Shaping a small binder for phosphopantetheine adenylyltransferase

The starting design is a 66-residue minibinder that lays two helices and their connecting loop against phosphopantetheine adenylyltransferase, a coenzyme A biosynthesis enzyme, here from Actinobacillus pleuropneumoniae serotype 3. Nothing below has been measured: every structure and every outcome is computed.

Target sequence: MSYTVIYAGTFDPMTNGHLDIIERASELFGQVIVAVAKNPSKQPLFSLEERTALVRQSCAHLANVQAVGFSGLLADFAKQHQAKALVRGIRGSDDIEYEIQLAQLNDKLSGRLDTVFLPPSVTWRYLSSTMVREIYRHQGDVAQFVPNAVLCALKEKE

Starting binder sequence: MPYIEERDGKFYLIDDDNNGKEYPISEFEEAGLSDKELLQLLSQAMMFVEDPEERELLREIVRRLQ

Folding the sequences together gives this model.
């Protein structure tokens, strides 16, 4: 039995921490949909279309991964794609009650939608898009934190 | 995607996917949504909010609506 799961985020930008989770999910499930959410920021670093394309390029080595931009409720998107579960990264005990509450709420509102938690590797434990954006804004080097496609896109914005 | 703003000590859920429509969440009765509709927007905000104070606020609001 092959399962489809959804890994959702804003990915502005995608980081190596995100890629790590996607790769782990691709080894565990039949298909992974990386759902790129519309970002509420008035000044996103990349457009929805750019973020979706960068995820797609960064995951091109993974045959069972696709990137899809979406707006609206993630629960509706998950139903549309017949996803078995959501995948979420979890970094520590400070998250756990929040993530359990969110998982239970999604399950209730969607009729049945499970959540699977994957911890990041130790290397990327504290890595976030916010951290990358802050380093980039101060003209720091982010090459170690992002996939190459993202790095090239950031250099083009200079 | 929905997000939270604080204005004059009150909190609002902003539904960016619906022309920025605003829902007061400090006093749930003022939102004009059913509990289910509000919980759907709150779950969406919970998926993507990173700020610790906003995350705790969202947790509390959802707890009180259930």
């Amino acid at each position: 039995m092959s399962y489809t799961v959804i890994y959702a985020g804003t990915f502005d930008p995608m980081t190596n921490g995100h890629l790590d989770i996607i790769e782990r999910a691709s080894e565990l499930f039949g298909q992974v949909i990386v759902a790129v959410a519309k970002n509420p920021s008035k000044q996103p670093l990349f457009s929805l279309e750019e973020r979706t394309a960068l995820v797609r390029q960064s995951c091109a080595h993974l045959a069972n991964v696709q990137a899809v931009g979406f707006s609206g409720l993630l629960a509706d998107f998950a139903k549309q794609h017949q996803a078995k579960a959501l995948v979420r990264g979890i970094r520590g005990s400070d998250d756990i009650e929040y993530e359990i509450q969110l998982a239970q709420l999604n399950d209730k509102l969607s009729g049945r939608l499970d959540t699977v938690f994957l911890p990041p590797s130790v290397t990327w434990r504290y890595l976030s898009s916010t951290m990358v954006r802050e380093i980039y804004r101060h003209q720091g080097d982010v090459a170690q934190f992002v996939p190459n496609a993202v790095l090239c896109a950031l250099k083009e914005k200079e | 995607m929905p997000y939270i703003e604080e204005r004059d000590g009150k909190f609002y859920l902003i539904d960016d996917d619906n022309n920025g429509k605003e829902y007061p969440i400090s006093e749930f009765e003022e939102a004009g949504l059913s509990d289910k509709e509000l919980l759907q927007l709150l779950s969406q905000a919970m998926m993507f909010v990173e700020d610790p104070e906003e995350r705790e606020l969202l947790r509390e609001i959802v707890r009180r609506l259930q």

On the binder's first helix, Leu39, Ser43, Met46 and Met47 cover a largely nonpolar patch formed by the target's Leu74, Tyr98, Leu102, Leu105 and Leu109. The binder's Phe48, in the loop, rests on the target's Ala8, Gly9 and Ala37. From the second helix, Arg55 forms a salt bridge with the target's Glu99, and Arg59 lies against the target's Tyr98 and Gln101. All replacements are in the binder, and each round is compared with the best design so far.

What do L39A, E50S and R55H do to binding? Prediction: they impair it. The small Ala39 no longer reaches the target's Leu105, and Ser50 loses the glutamate's hydrogen bond to the target's Thr130. His55 stays against Tyr98 but, being shorter than arginine and mostly uncharged, gives up the salt bridge to Glu99. Any of these losses could contribute, and the starting design stays.

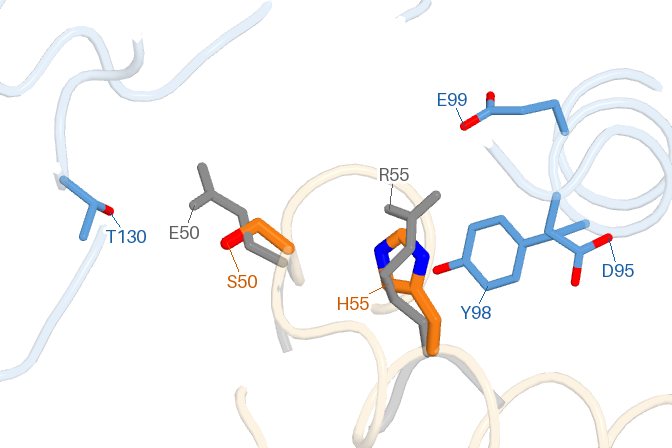
R55H and E50S near the target's Asp95, Tyr98, Glu99 and Thr130, with old side chains in gray, new ones in orange and target residues in blue. The close-ups each come from a single predicted structure, whose polar contacts are dashed; a bond that most other predictions lack is treated as absent in the text.

Would K10E, K36R and R59K be a gain or a loss for binding? Prediction: a gain. On the first helix, Lys36 only grazed the target's Leu109, whereas Arg36 lies against it and hydrogen bonds to its backbone. Lys59 trades the arginine's hold on Gln101 for salt bridges with the target's Asp95 and Glu97, a natural match for a positive charge. Position 10, on a strand, makes no lasting contact either way. Nearby, the binder's Ser43 gains a hydrogen bond to the target's Asn106. The credit cannot be divided, and all three replacements carry forward.

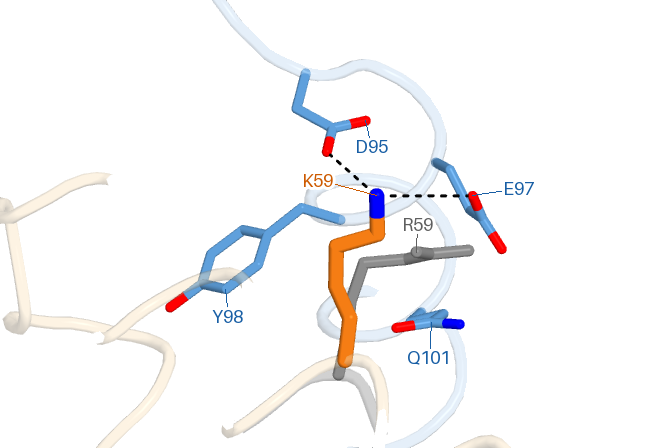
R59K with the target's Asp95, Glu97, Tyr98 and Gln101.

Are I61A and R63E likely to strengthen or weaken binding? Prediction: neither; it stays about the same. Both sit on the second helix, where position 61 has no stable target contact before or after. Arg63 had a salt bridge with the target's Glu97, while Glu63 merely brushes Gln101, which suggests that this bridge is dispensable. Neither replacement is kept.

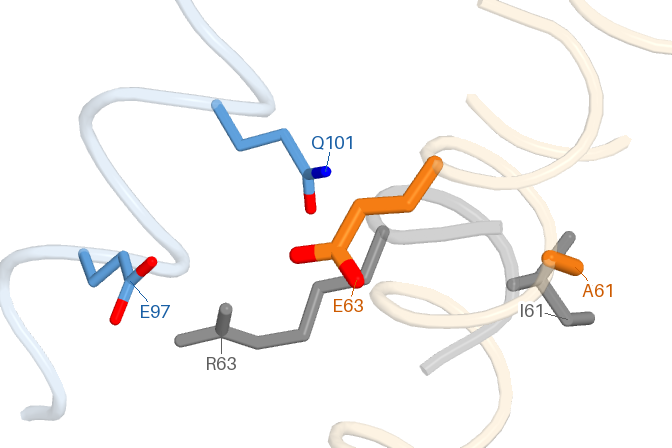
R63E and I61A with the target's Glu97 and Gln101.

Might a variant with Q40K, D51N and R63E bind more poorly? Prediction: no, binding should be similar. Lys40 leans on the target's Leu73 as the glutamine did, and loop position 51 stays clear of the target. Glu63 now sits near the like-charged Glu97 but hydrogen bonds to Gln101, perhaps offsetting the repulsion. The best design so far is unchanged.

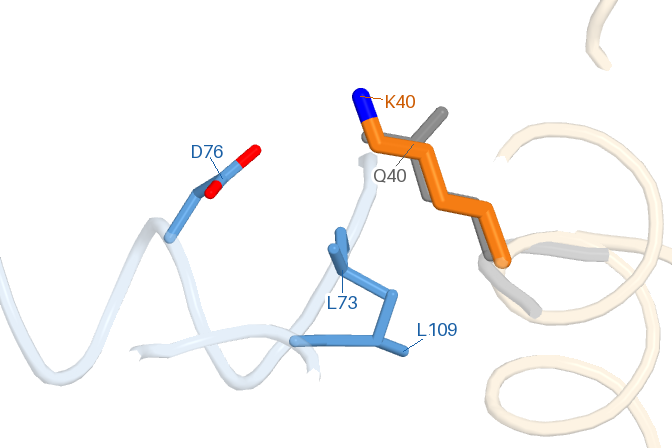
Q40K with the target's Leu73, Asp76 and Leu109.

Imagine a version that differs only by S43K, M46Q and E50Y: how would its affinity compare? Prediction: much lower. The variant has no reliable placement on the target, so only the old contacts can guide us. Ser43 sat against the target's Leu105 and Asn106, Met46 against Tyr98, Gln101 and Leu102, and Glu50 bonded to Thr130. A long, charged lysine and a polar glutamine plausibly suit the leucine-rich patch poorly, though the tyrosine may matter too. The set is dropped.

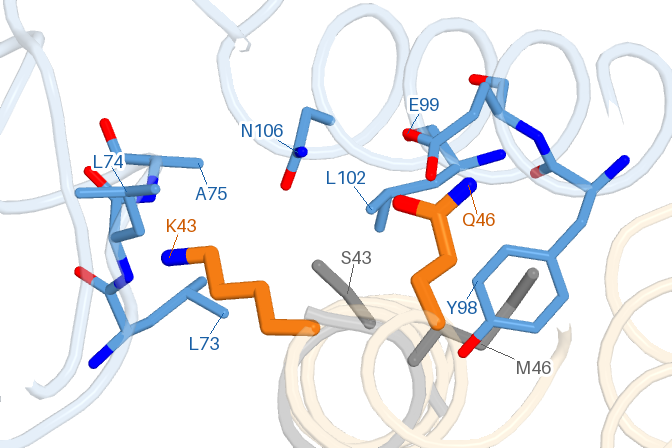
M46Q and S43K, laid onto the earlier design's pose, near the target's Tyr98, Leu102 and Asn106.

How do Q44W, F48D and V62I affect binding? Prediction: they impair it severely. Trp44, on the first helix, keeps the hydrogen bond to the target's Gly72 backbone and adds contact with Ser71, while Ile62, on the second, loosens the valine's contact with Gln101. Asp48 hydrogen bonds to the target's Thr10 but leaves Gly9 and Ala37, which the phenylalanine covered. Swapping a broad nonpolar ring for a small charged group is the likeliest cause, although it is not tested alone. None is kept.

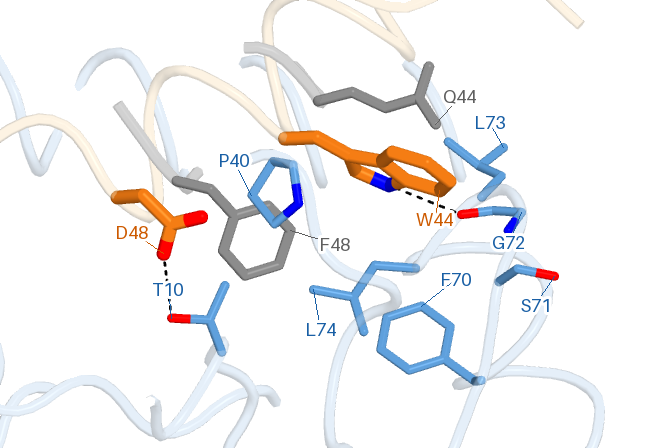
Q44W and F48D near the target's Thr10, Ser71 and Gly72.

Would binding gain or lose from L42N, M47L and L58E? Prediction: a large loss. No dependable bound structure emerges. Leu42 had touched the target's Leu105, and Met47 had reached Leu74, Arg88 and Leu102, a fit that a shorter, branched leucine may not reproduce. Leu58 hardly met the target, so a glutamate there might instead disturb the packing of the binder's own helices. The earlier design stands.

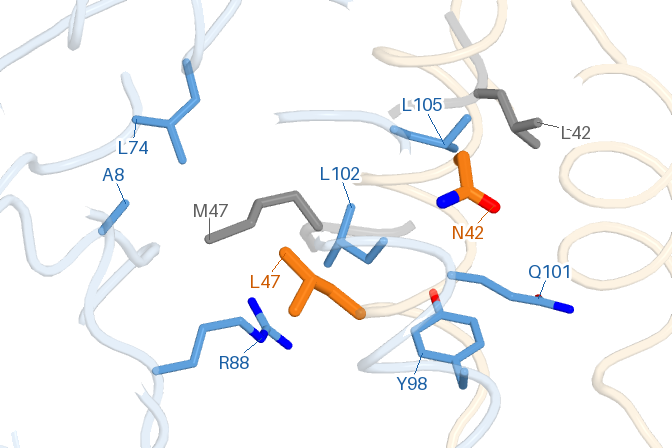
M47L and L42N, superimposed on the earlier design's pose, near the target's Leu74, Arg88, Leu102 and Leu105.

Should L39F, K59R and V62R strengthen binding or weaken it? Prediction: they weaken it. Phe39 meets the same target residues as the leucine did (Leu105, Lys108 and Leu109), and Arg62 meets Gln101 as the valine did. The clearest difference is at position 59, where arginine keeps the positive charge yet loses the salt bridges to Asp95 and Glu97. Together with the second round, this suggests that lysine fits that acidic pair better. The variant is set aside.

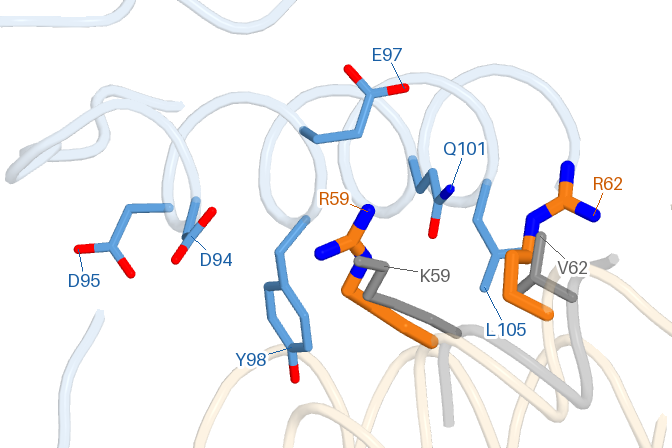
K59R and V62R near the target's Asp95, Glu97 and Gln101.

Could Y3I and V62H make for poorer binding? Prediction: no, it should be about the same. On the first strand, Tyr3 had by now no lasting target contact, and Ile3 only skims the target's Pro40. His62 keeps the valine's contact with Gln101 and adds a hydrogen bond to it, with no evident net benefit. Neither goes forward.

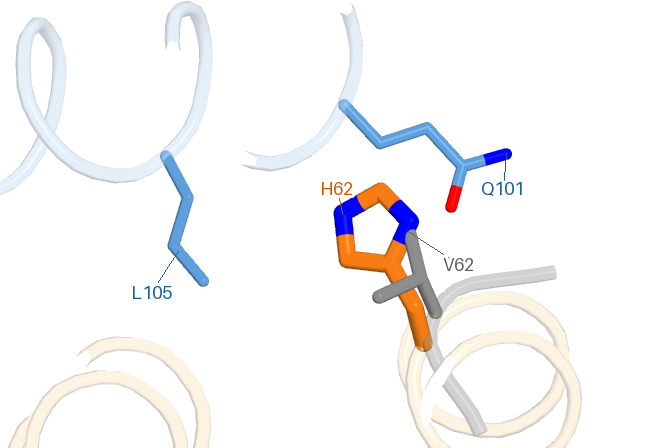
V62H with the target's Gln101 and Leu105.

Picture the binder with M47R, F48M and L58P: how would its affinity compare? Prediction: far lower. The complex cannot be modelled with confidence. Arg47 would bring a positive charge to where methionine met the target's Leu74, Leu102 and positively charged Arg88. Met48 would lack the flat ring that covered Gly9, Thr10 and Ala37, and Pro58 could break the second helix. Each is a plausible cause, and all are discarded.

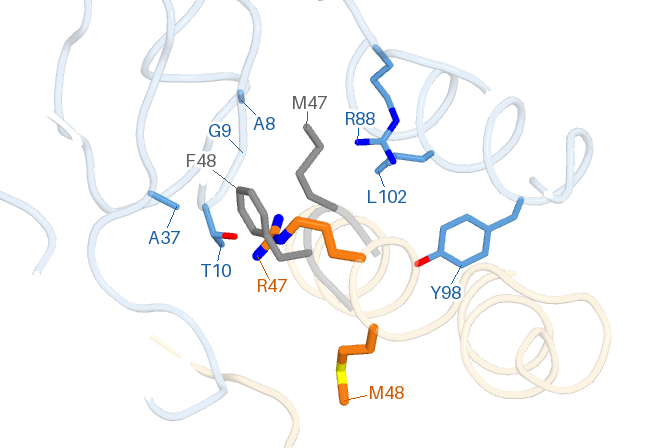
M47R and F48M, laid onto the earlier design's pose, near the target's Gly9, Thr10, Ala37, Arg88 and Leu102.

What effect do Q40K and V49N have on binding? Prediction: they enhance it. Lys40 rests on the target's Leu73 just as Gln40 did, and Asn49, in the loop, grazes Tyr98 just as Val49 did. Elsewhere, the binder's Lys59 gains contact with Gln101, including a backbone hydrogen bond. The replaced residues' own contacts do not explain the gain, and since Q40K also appeared in a neutral set, it cannot simply take the credit. Both join the best design so far.

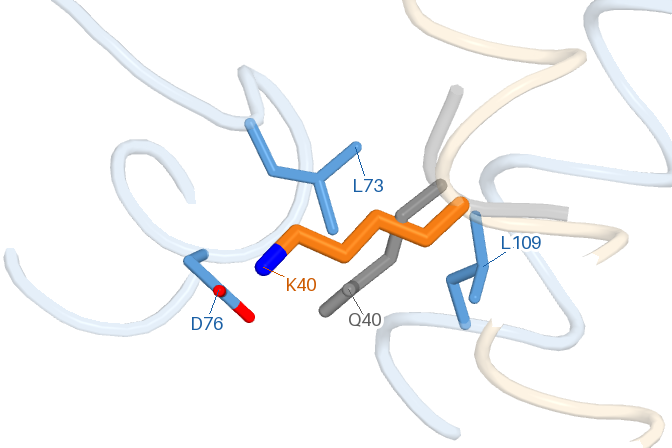
Q40K beside the target's Leu73, Asp76 and Leu109.

Would S43T and R55P be a gain or a loss? Prediction: a heavy loss. The binder finds no convincing position on the target. Ser43 had hydrogen bonded to the target's Asn106; threonine keeps the hydroxyl, but its extra methyl may crowd the site. Proline at 55 cannot supply the arginine's salt bridge to Glu99 and may distort the second helix, so threonine need not be to blame. Both are left behind.

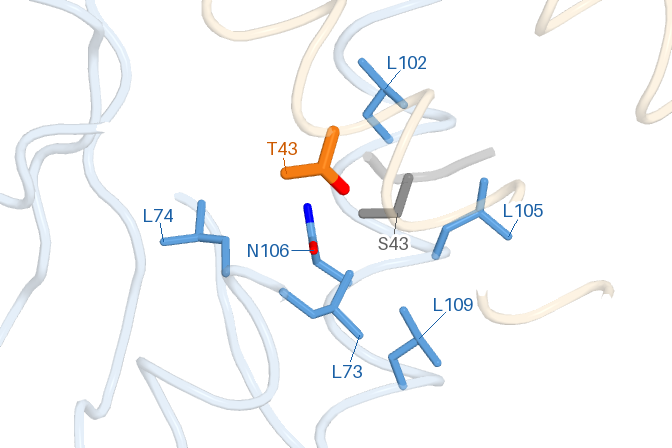
S43T among the target's Leu102, Leu105, Asn106 and Leu109.

Are R36N and A45N expected to strengthen or weaken binding? Prediction: weaken it. Asn36 still touches the target's Leu109 but loses the arginine's hydrogen bond to its backbone. Position 45 barely reaches Tyr98 with either side chain. Asparagine favors helices less than arginine or alanine does, so a less stable first helix may contribute. New salt bridges from the binder's Asp17 and Lys40 to the target's Lys38 and Asp76, respectively, do not rescue the variant, and it is dropped.

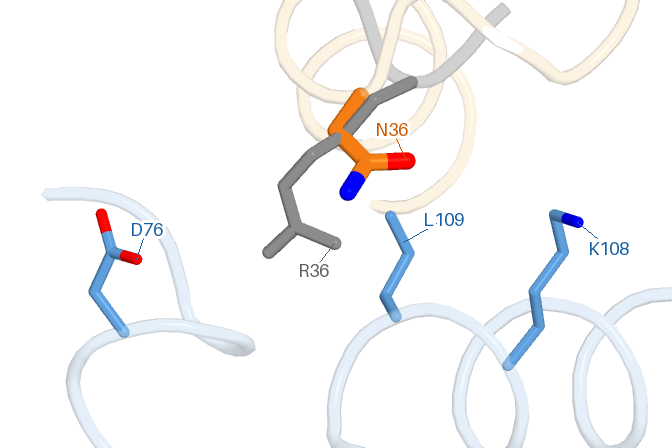
R36N with the target's Asp76, Lys108 and Leu109.

Might D16N and E56Q lead to poorer binding? Prediction: no, binding should be similar. Loop position 16 has no persistent target contact with either residue. On the second helix, Gln56 removes a negative charge from beside the target's Asp95, but the lack of change suggests that the repulsion was mild. The best design so far stays.

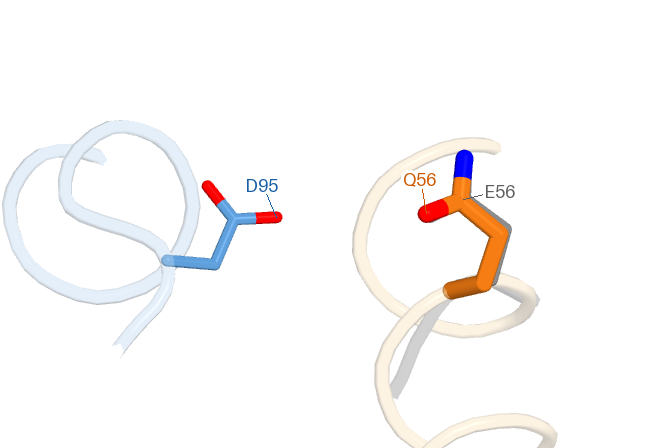
E56Q beside the target's Asp95.

Suppose the binder carries R36K, R55Y and R63H: how would its affinity compare? Prediction: much lower. Lys36 loses the hydrogen bond to the target's Leu109, and His63 the salt bridge to Glu97. Tyr55 lies against Asp95 and Tyr98 but cannot form a salt bridge with Glu99, and the binder's Ser43 also lets go of Asn106. Since position 63 tolerated change earlier, while histidine and proline at 55 both came with predicted losses, giving up Arg55 is a leading suspect. Nothing is kept.

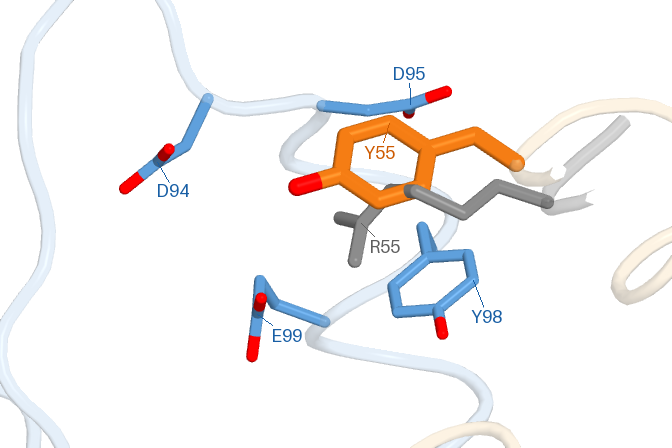
R55Y with the target's Asp94, Asp95, Tyr98 and Glu99.

What do R36E and S43A do to binding? Prediction: they leave it essentially unchanged. Glu36 scarcely reaches the target's Leu109, and Ala43 exchanges the serine's hydrogen bond to Asn106 for nonpolar contact with Leu105. Neither hydrogen bond appears essential, unless one replacement is compensating for the other. Set beside the lysine and threonine variants, this suggests that smallness matters more than a hydroxyl at position 43. The pair is not adopted.

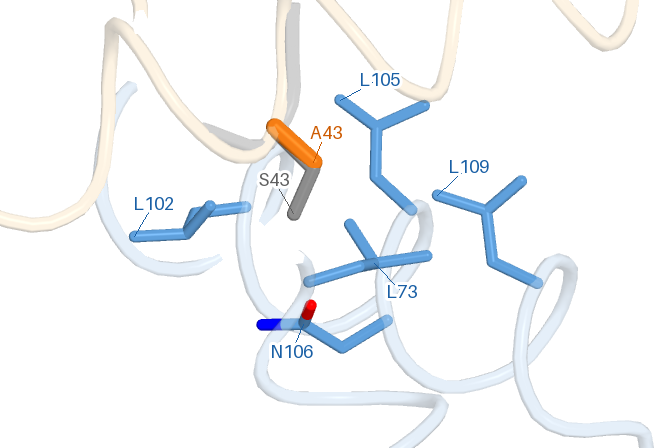
S43A among the target's Leu102, Leu105, Asn106 and Leu109.

Would M46Q, N49K and E56D bring a gain or a loss in binding? Prediction: a large loss. There is no trustworthy bound arrangement to inspect. Met46 had lain against the target's Tyr98 and Leu102, whereas Asn49 only brushed Tyr98 and Glu56 sat near Asp95. Both variants containing M46Q fare this way, hinting that the patch needs a nonpolar partner, though neither isolates the replacement. All three are dropped.

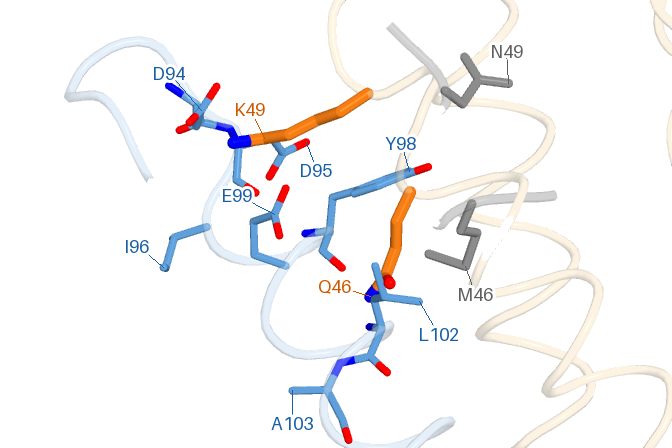
M46Q and N49K, placed on the earlier design's pose, near the target's Asp95, Tyr98, Glu99 and Leu102.

Will N49E and V62Q strengthen or weaken binding? Prediction: weaken it. Gln62 keeps the valine's contact with the target's Gln101 and adds hydrogen bonds to it, including to its backbone. Glu49 grazes Tyr98 as the asparagine did, while the binder's Leu39 slips off Leu109. The contacts do not clearly explain the outcome, though more negative charge near the target's acidic Asp95 to Glu99 stretch could be unwelcome. Neither is kept.

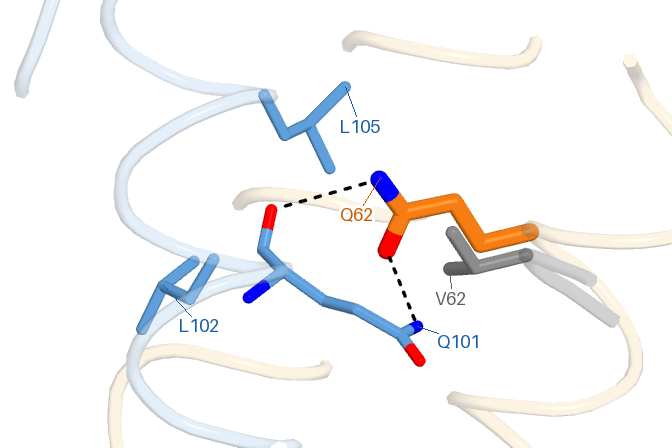
V62Q with the target's Gln101, Leu102 and Leu105.

The best design overall comes from the eleventh round and carries K10E, K36R, Q40K, V49N and R59K. It is predicted to bind far better than the start, with a confidently modelled interface.

Final binder sequence: MPYIEERDGEFYLIDDDNNGKEYPISEFEEAGLSDRELLKLLSQAMMFNEDPEERELLKEIVRRLQ

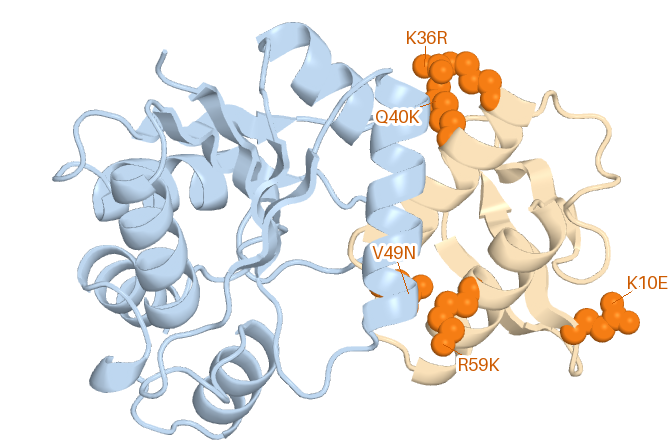
The whole final complex, with the target in pale blue, the binder in pale orange and side chains that differ from the start as orange spheres.

What does this target want from a binder? Because replacements came in groups, the lessons for single positions are inferences. The predictions favor a nonpolar center: Met46 against the target's Tyr98 and Leu102, Met47 against Leu74 and Leu102, Leu39 along Leu105 and Leu109, and the ring of Phe48 over Ala8 to Thr10 and Ala37. Binder position 43 seems to need something small, either serine or alanine. On the second helix, the predictions favor positive charges facing the target's acids, with Arg55 at Glu99 and Lys59 at Asp95 and Glu97.

Binder positions 36, 62 and 63 look more forgiving, and extra hydrogen bonds from position 62 to the target's Gln101 bring no predicted gain. The predictions argue against polar or charged replacements in the nonpolar center, added bulk at 43, prolines in the second helix and giving up Arg55. Even conservative swaps such as M47L and K59R deserve caution.